A proline in a surface loop of bacterial methylated-DNA--protein-cysteine methyltransferase, a DNA repair protein, sat in the middle of the site covered by a 79-residue minibinder. Nothing was measured at the bench: the structures and all changes in binding were computed.

Target sequence: MFYFCKYQFENISLYLVATETHLINIQFTQPQKALLQTTELLSMATIQLDEYFQGKRTTFSLPFKLTGTPFQLAVWKELQNIPYGQTTSYKEIAQKINKPKAYRAVGMANNKNPLPIIIPCHRVIGSNGKLIGYAGGLKLKNYLLELEQSHTNF

Starting binder sequence: QSPTAFSEETQELLAELIAALRRFRREGRDEDAEEAVRLAVHLYRERGVPEADVRALIRVVLPPEKYEDIARRVERAEQ

Predicted starting complex, target first:
């Protein structure tokens, strides 16, 4: 059984989708085959997202389950290694998954990330520093990057 | 500097903790409480999950009296 809740922080609206024990998806439109019910896991996810958007949280302690092609899973796993407040390039991700010529495909997989924010697809940018794409839009991508950079101690 | 998310094994242990806590809430069984305690302690001692996050998870799942029971068991297990 899938459950969902709507998460709101200022002008940012998300739908969180989970089973009883695993987060499945963070999406920008209402899910069609899930029950509107804030379960314990979804409640924990909203607490951690509040802390993240307040700049108080840099990592998430939430169980999730990813479904995708082997290539997508490899990309999404590598995204999880990008530290808070830092960025990397599509090319560097492609190199790290041993597919160095596949940087366009990395970009497509990055854009199809089922758990944005928790899996930090927003931290992947073009080699020239440009923001190329983001499932939630470039305004949100830039907002997340600025939030993290303003709360990074160096 | 910690990674953004934990390993698949650690995530499964978090899911198992949620399941054990839900069973304990429903059925009150000592073995479910002890499983939850073992998982909780293992997660913050061996897997790098912040203790505050583990305790918050327990507090979200359990009513106050059952939370206090688990919290006391965790303290004993830490000694």
């Amino acid at each position: 059984m899938f459950y969902f809740c709507k998460y709101q922080f200022e002008n940012i609206s998300l739908y969180l989708v989970a089973t009883e024990t695993h987060l499945i998806n963070i999406q920008f439109t209402q899910p069609q085959k899930a029950l509107l019910q804030t379960t314990e896991l979804l409640s924990m996810a909203t607490i951690q997202l509040d802390e993240y958007f307040q700049g108080k949280r840099t990592t998430f302690s939430l169980p999730f389950k990813l479904t995708g092609t082997p290539f997508q899973l490899a990309v999404w796993k590598e995204l999880q290694n990008i530290p808070y407040g830092q960025t990397t390039s599509y090319k560097e991700i492609a190199q790290k998954i041993n597919k160095p010529k596949a940087y366009r495909a990395v970009g497509m997989a990055n854009n199809k990330n089922p758990l944005p924010i928790i899996i930090p697809c927003h931290r992947v940018i073009g080699s020239n520093g440009k923001l190329i794409g983001y499932a939630g839009g470039l305004k949100l991508k830039n907002y997340l990057l600025e939030l993290e950079q303003s709360h990074t101690n160096f | 500097q910690s990674p953004t998310a934990f390993s698949e094994e650690t995530q499964e242990l978090l899911a198992e903790l949620i399941a054990a806590l839900r069973r304990f809430r429903r059925e009150g069984r000592d073995e479910d409480a002890e499983e939850a305690v073992r998982l909780a302690v293992h997660l913050y001692r061996e897997r790098g999950v912040p203790e505050a996050d583990v305790r918050a998870l327990i507090r979200v799942v359990l009513p106050p009296e059952k939370y206090e029971d688990i919290a006391r068991r965790v303290e004993r297990a830490e000694q």

That proline, the target's Pro63, lay against Gln11, Leu14, Ala15 and Ile18 of the binder's first helix. The binder's N-terminal loop reached toward the target's Phe60, Gln80 and Arg123, while its third helix met the target's Glu40, Met44 and Arg57. Each mutant was compared with its parent, the best design up to that point.

E12S with I18L left predicted binding about unchanged. In the first helix, Ser12 gave up the glutamate's hydrogen bond to the target's His22, and Leu18 only grazed the target where isoleucine had rested against its Thr21 and Pro63. Those contacts appeared dispensable in this setting. The starting design remained the parent.

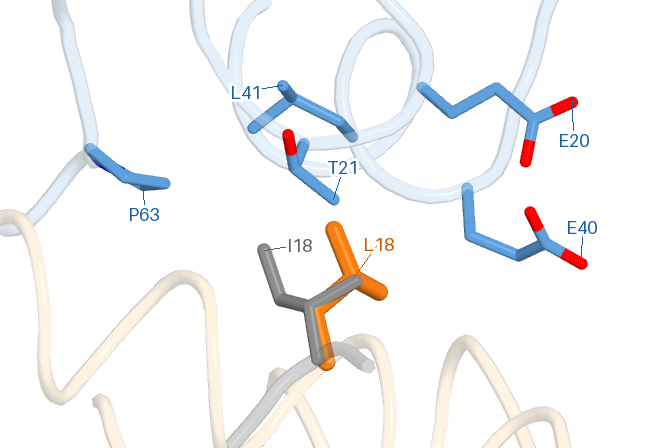
I18L, with the old side chain in gray, the new one in orange, and target residues including Thr21, Leu41 and Pro63 in blue. In every panel, a dashed line is a polar contact in that particular model; a bond that most other predictions lack is treated as absent in the text.

The F6N and Q11F mutant underperformed in silico and was dropped. The binder's Phe6 had lain against the target's Phe60 and Ser61, whereas the smaller, polar asparagine found no lasting partner. Phe11 still covered the target's Pro63 and Phe64, but its ring could not replace the glutamine's hydrogen bond to the Phe64 backbone. Either loss could have been responsible.

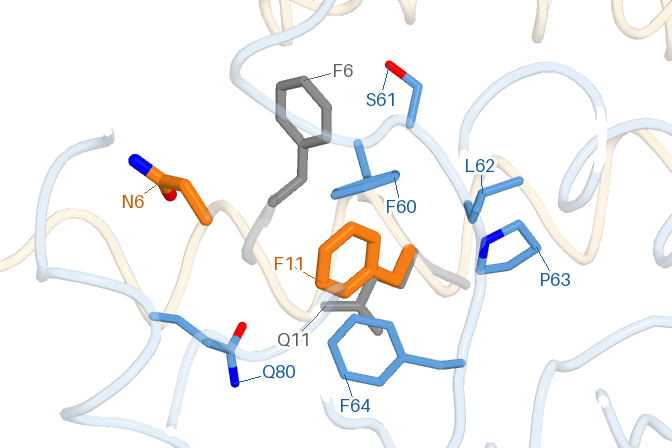
Q11F and F6N beside the target's Phe60, Ser61, Pro63 and Phe64.

T4Q and V61R together made no appreciable difference to predicted affinity. In the binder's loop, Gln4 kept a hydrogen bond to the target's Arg123 but exchanged contacts with Ile82 and Pro120 for one with Gln80. In the third helix, Arg61 added a salt bridge to the target's Glu40, which valine had simply touched. Exposed ion pairs often repay little more than the cost of shedding water, which may have applied here. Neither substitution was kept.

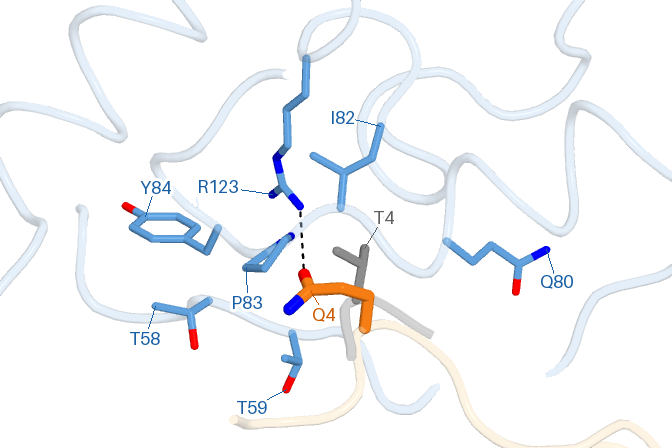
T4Q among the target's Gln80, Ile82, Pro83 and Arg123.

With L14V and D53Y, predicted binding was greatly reduced, and the parent stood. The binder's Leu14 had nestled against the target's Ser61, Leu62 and Pro63, while Asp53, in the third helix, had formed a salt bridge with the target's Arg57 and a hydrogen bond with its Ser61. The mutant could not be placed reliably, so its contacts were unknown. Shortening the leucine and replacing the carboxylate with a bulky ring may both have disturbed the fit around that loop.

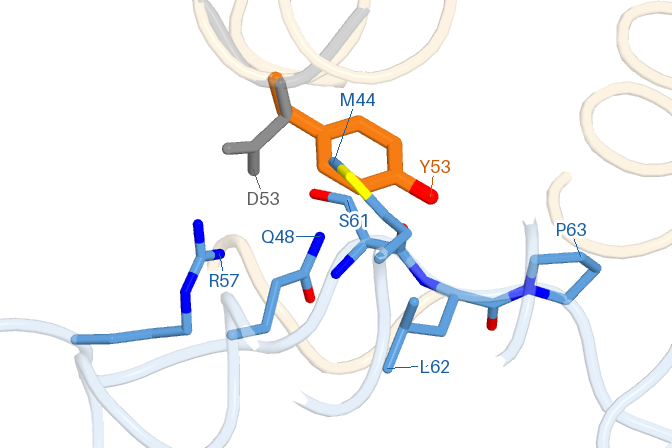
D53Y laid onto the parent's pose, near the target's Met44, Arg57 and Ser61.

D53E alone made the modelled interaction much weaker and was discarded. Glutamate preserved the charge, the salt bridge to the target's Arg57 and the hydrogen bond to its Ser61, so the contacts did not explain the drop. One possibility was that the extra methylene made the same bonds costlier to form. Negative charge by itself was evidently not enough.

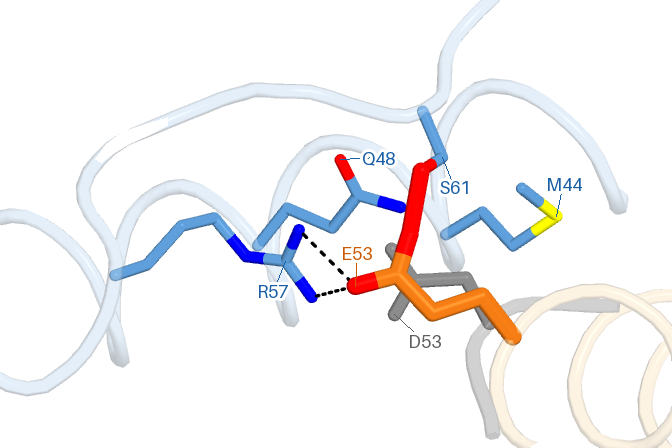
D53E with the target's Met44, Gln48, Arg57 and Ser61.

Combining L14I with D53Q lowered predicted affinity sharply, and neither was carried forward. No dependable binding mode emerged to show what became of the contacts with the target's Arg57 and its Ser61 to Pro63 stretch. Isoleucine branches closer to the backbone than leucine, and glutamine is longer than aspartate and uncharged. Given the D53E result, the substitution at binder position 53 might have sufficed, leaving the effect of Ile14 uncertain.

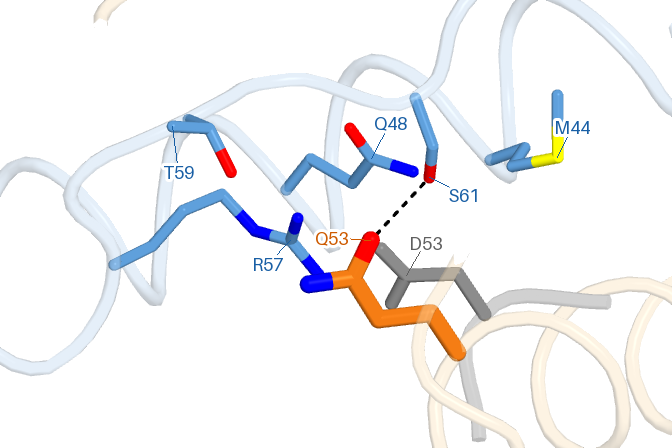
D53Q near the target's Gln48, Arg57, Thr59 and Ser61.

The mutant carrying Q11G and V60I outperformed the parent in silico. In the third helix, Val60 had touched the target's Glu40, and the larger isoleucine also reached Met44 and Ile47, a nonpolar patch on a target helix. Gly11 lost the hydrogen bond to the target's Phe64 backbone and only skimmed Pro63, while the binder's Glu12 gained a salt bridge to the target's Lys65. Fuller hydrophobic packing was a plausible source of the gain, though the substitutions were not tested separately. Both passed into the new parent.

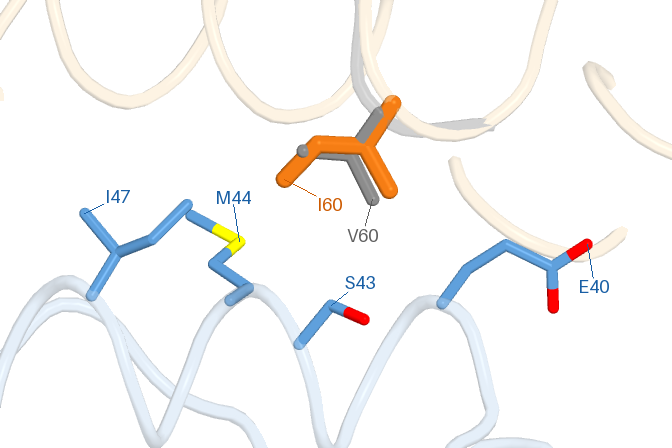
V60I beside the target's Glu40, Ser43, Met44 and Ile47.

F6Y plus A15T was expected to hurt binding and was set aside. The binder's Phe6 had been resting on the target's Ser61 and Leu62; tyrosine instead lay against Phe64 and hydrogen-bonded to its backbone. Thr15 retained the alanine's contacts with the target's Thr21 and His22 and added a hydrogen bond to the Thr21 backbone. Meanwhile the binder's Glu12 lost its salt bridge to the target's Lys65. The new hydroxyl bonds apparently did not make up for what was displaced.

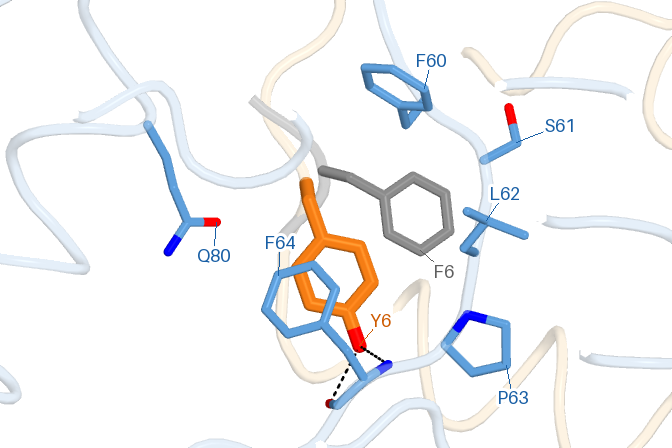
F6Y along the target's loop from Phe60 to Phe64.

After E8L and A15V, the modelled interaction was about as strong as before, so the parent was retained. Position 8 of the first helix stayed at the fringe, brushing the target's Lys65 as glutamate and its Phe64 as leucine. Val15 added the target's Pro63 to the contacts alanine had made, but the salt bridge from the binder's Glu12 again disappeared. A small gain and a small loss may have cancelled.

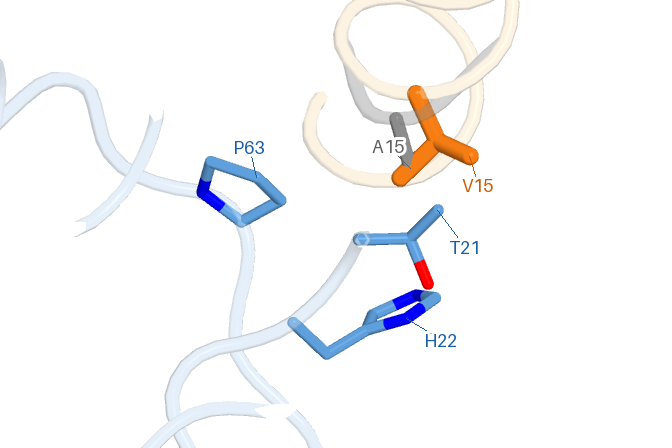
A15V with the target's Thr21, His22 and Pro63.

Predicted affinity for the E12K and R25Y mutant was far lower, and it went no further. The binder's Glu12 had engaged the target's His22 and Lys65, and Arg25, farther along the first helix, had paired with the target's Glu40. Neither replacement held a steady contact. Since serine had been tolerated at position 12 in an earlier background, the likelier causes were a positive charge near the target's Lys65, the loss of the Arg25 salt bridge, or both.

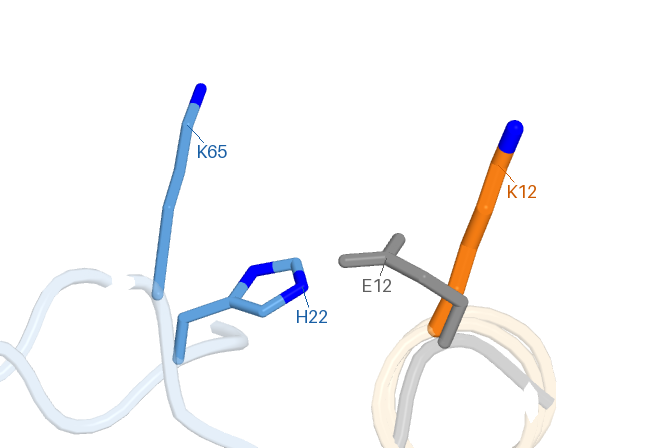
E12K beside the target's His22 and Lys65.

A5V with G11Q improved predicted binding. The binder's Ala5 had hardly reached the target's Gln80 and Asn81, whereas valine settled against Phe64, Gln80 and Ile118, a largely nonpolar setting suited to a small branched side chain. The restored Gln11 again covered the target's Pro63 and Phe64 and bonded to the Phe64 backbone. The backbones of the binder's Pro3 and Thr4 also gained hydrogen bonds to the target's Thr59 and Phe60, respectively, suggesting a better seated loop. The credit could not be divided between the substitutions, and this mutant, still carrying Ile60, became the parent.

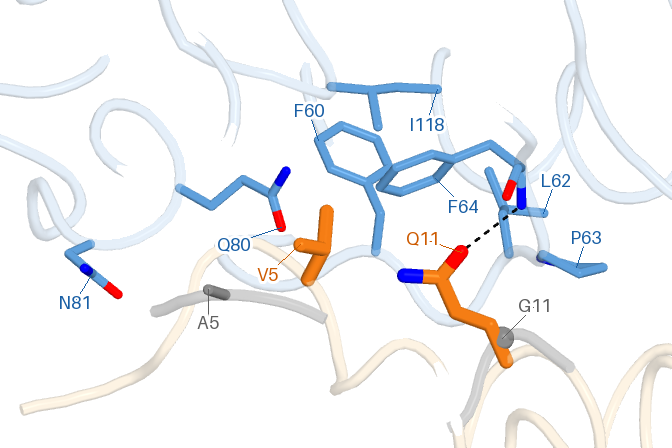
A5V and G11Q with the target's Pro63, Phe64, Gln80 and Ile118.

V5A and L14M weakened the modelled interaction and were not adopted. Back at alanine, binder position 5 touched the target's Gln80 but no longer Phe64 or Ile118, and the new backbone hydrogen bonds from the binder's Pro3 and Thr4 vanished. Met14 met the same target residues as leucine had. Because Gln11 was present throughout, this suggested that Val5 helped seat the loop, although a cost from methionine could not be excluded.

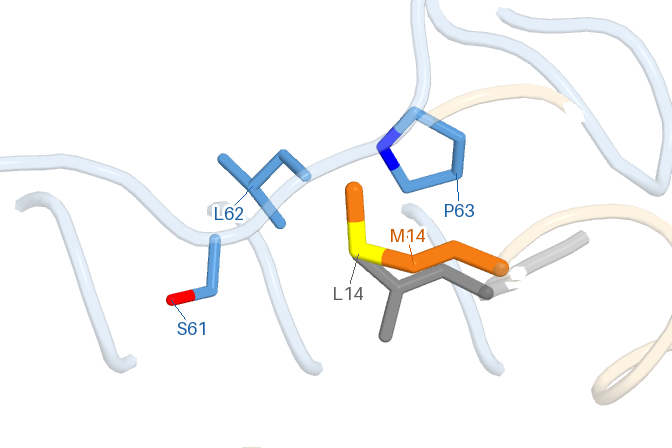
L14M against the target's Ser61, Leu62 and Pro63.

The T4Q and V5W mutant underperformed by a wide margin in silico, leaving the parent in place. Gln4 kept none of the threonine's contacts with the target's Phe60, Pro120 and Arg123. Trp5 lay on the target's Thr59, away from the recess between Phe64, Gln80 and Ile118. T4Q had been tolerated in an earlier pairing, so an oversized tryptophan was the more obvious suspect, but Thr4 may also have mattered more once the loop had formed its backbone bonds.

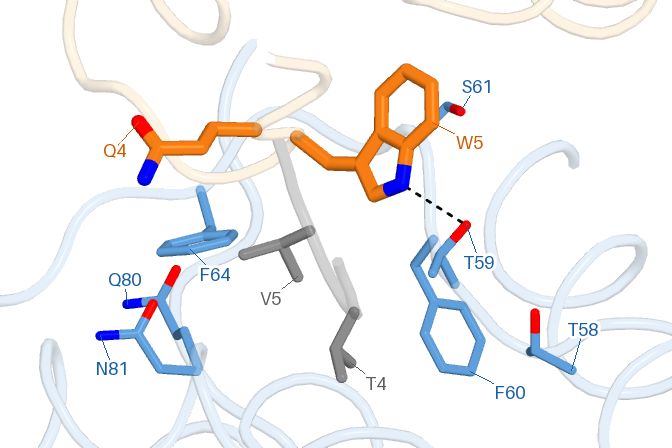
V5W and T4Q near the target's Thr59, Phe60, Phe64 and Gln80.

A15S together with D53R was expected to hurt binding severely, and both were rejected. The binder's Ala15 had made only light contact with the target's Thr21, His22 and Pro63 in this parent, and the mutant's placement was too uncertain to read new contacts. Arginine would have brought a long, positive side chain toward the target's Arg57, the aspartate's former partner. Any relief from removing a negative charge near the target's Glu51 seemed to be outweighed.

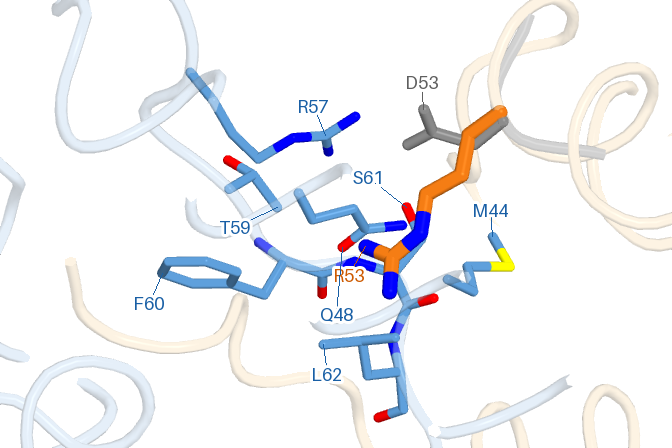
D53R superimposed on the parent's pose, with the target's Gln48, Arg57 and Ser61.

A19V, on its own, gave higher predicted affinity. Ala19 in the first helix had made no persistent contact, and valine just reached the target's Thr21. A turn away, the binder's Arg22 regained a hydrogen bond to the backbone of the target's Glu20. The gain belonged to this substitution, but so light a touch hardly explained it; valine may have subtly adjusted how the helix sat. Val19 was carried into the new parent.

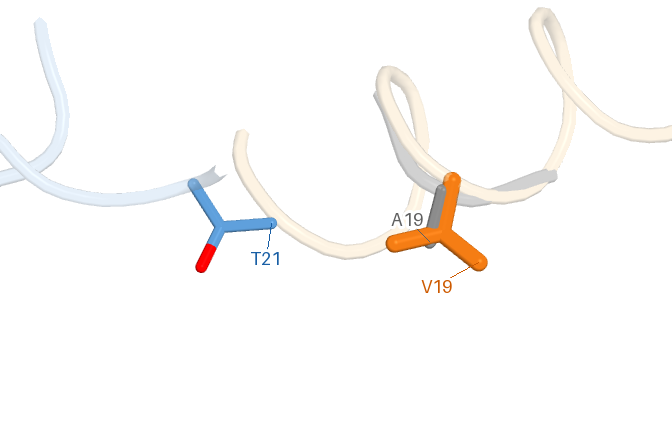
A19V next to the target's Thr21.

Introducing E12G and L14P reduced predicted binding drastically, so the parent was kept. Gly12 lost the hydrogen bond to the target's His22, and Pro14 retained only a faint contact with Pro63 from the leucine's hold on that target loop. The binder shifted, its N-terminal loop giving up bonds to the target's Thr59 and Phe60 and meeting Thr67 and Gly68. Glycine is flexible and proline lacks a backbone amide hydrogen, so the pair probably destabilized the first helix as well as removing contacts.

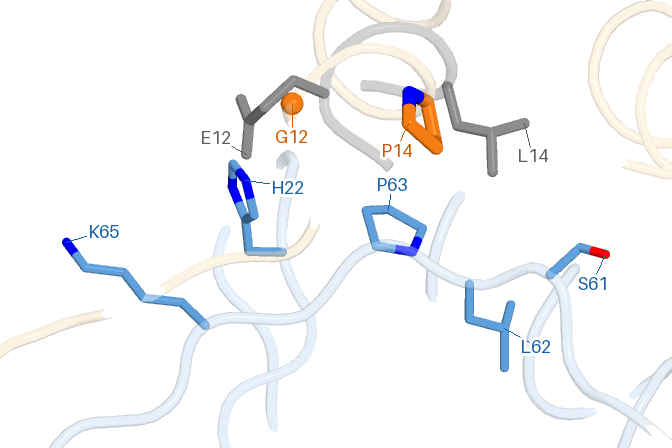
L14P and E12G with the target's His22, Ser61, Leu62, Pro63 and Lys65.

With A15Q and L57V, the modelled interaction became far weaker, and neither was retained. Gln15 touched the target's Thr21 as well as Pro63, and Val57 in the third helix still met the target's Met44, as leucine had. The losses lay along the first helix: Glu12 no longer bonded to the target's His22, Ile18 moved from the target's Leu41 to Met44, and Arg22 stopped lying against the target's Glu20. Glutamine may have wedged the helix outward, or the shorter valine may have supported the fold less well.

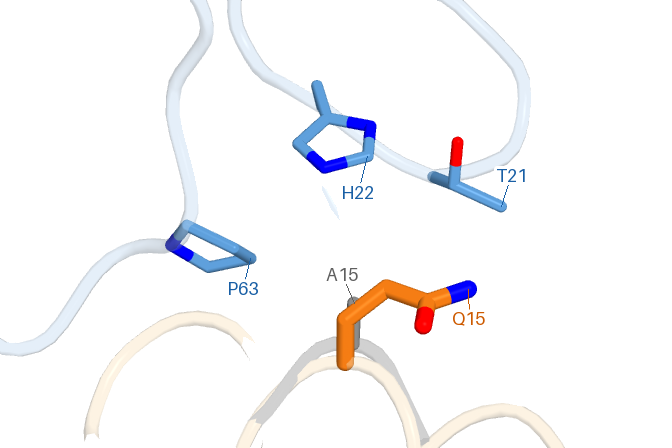
A15Q beside the target's Thr21, His22 and Pro63.

The best design overall was the one produced by A19V. It differed from the start by A5V, A19V and V60I, with Gln11 removed and then restored. Its predicted binding was greatly improved over the starting design's, and its interface was modelled with confidence.

Final binder sequence: QSPTVFSEETQELLAELIVALRRFRREGRDEDAEEAVRLAVHLYRERGVPEADVRALIRIVLPPEKYEDIARRVERAEQ

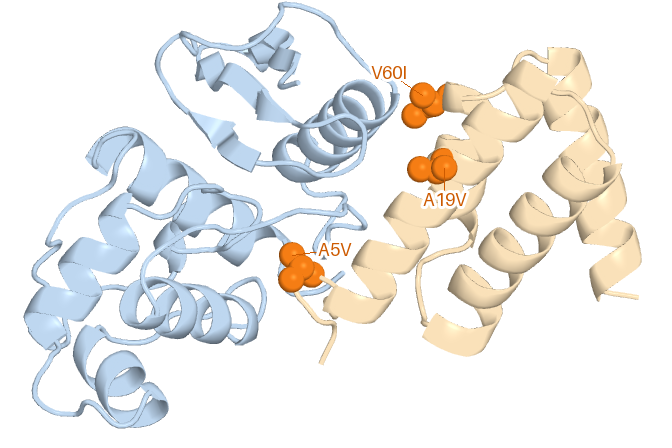
The whole final complex, with the target in pale blue, the binder in pale orange, and the side chains from A5V, A19V and V60I as orange spheres.

The predictions favored, most clearly, aspartate at binder position 53, facing the target's Arg57 and Ser61. Every mutant that replaced it fared far worse, even with glutamate as the only change. Along the target's Phe60 to Phe64 loop they favored keeping the binder's Phe6 and Leu14, though these were only ever changed alongside other residues. The binder's Gln11 supplied a hydrogen bond to that loop's backbone but was not indispensable. At the edges, the best design kept an acidic Glu12 near the target's His22 and Lys65, and basic Arg22 and Arg25 toward the acidic patch of the target's Glu20 and Glu40.

Predicted gains accompanied modest increases in nonpolar size: valine at binder position 5 against the target's Phe64 and Ile118, isoleucine at 60 against its Met44 and Ile47, and valine at 19 near its Thr21, the only one of these tested alone. With the caution that paired substitutions shared their outcomes, the predictions argued against bulky side chains at binder positions 5 and 15, polar groups at 6, a positive charge at 12 or 53, and helix breakers at 12 and 14. An added hydrogen bond or salt bridge did not by itself ensure better predicted binding.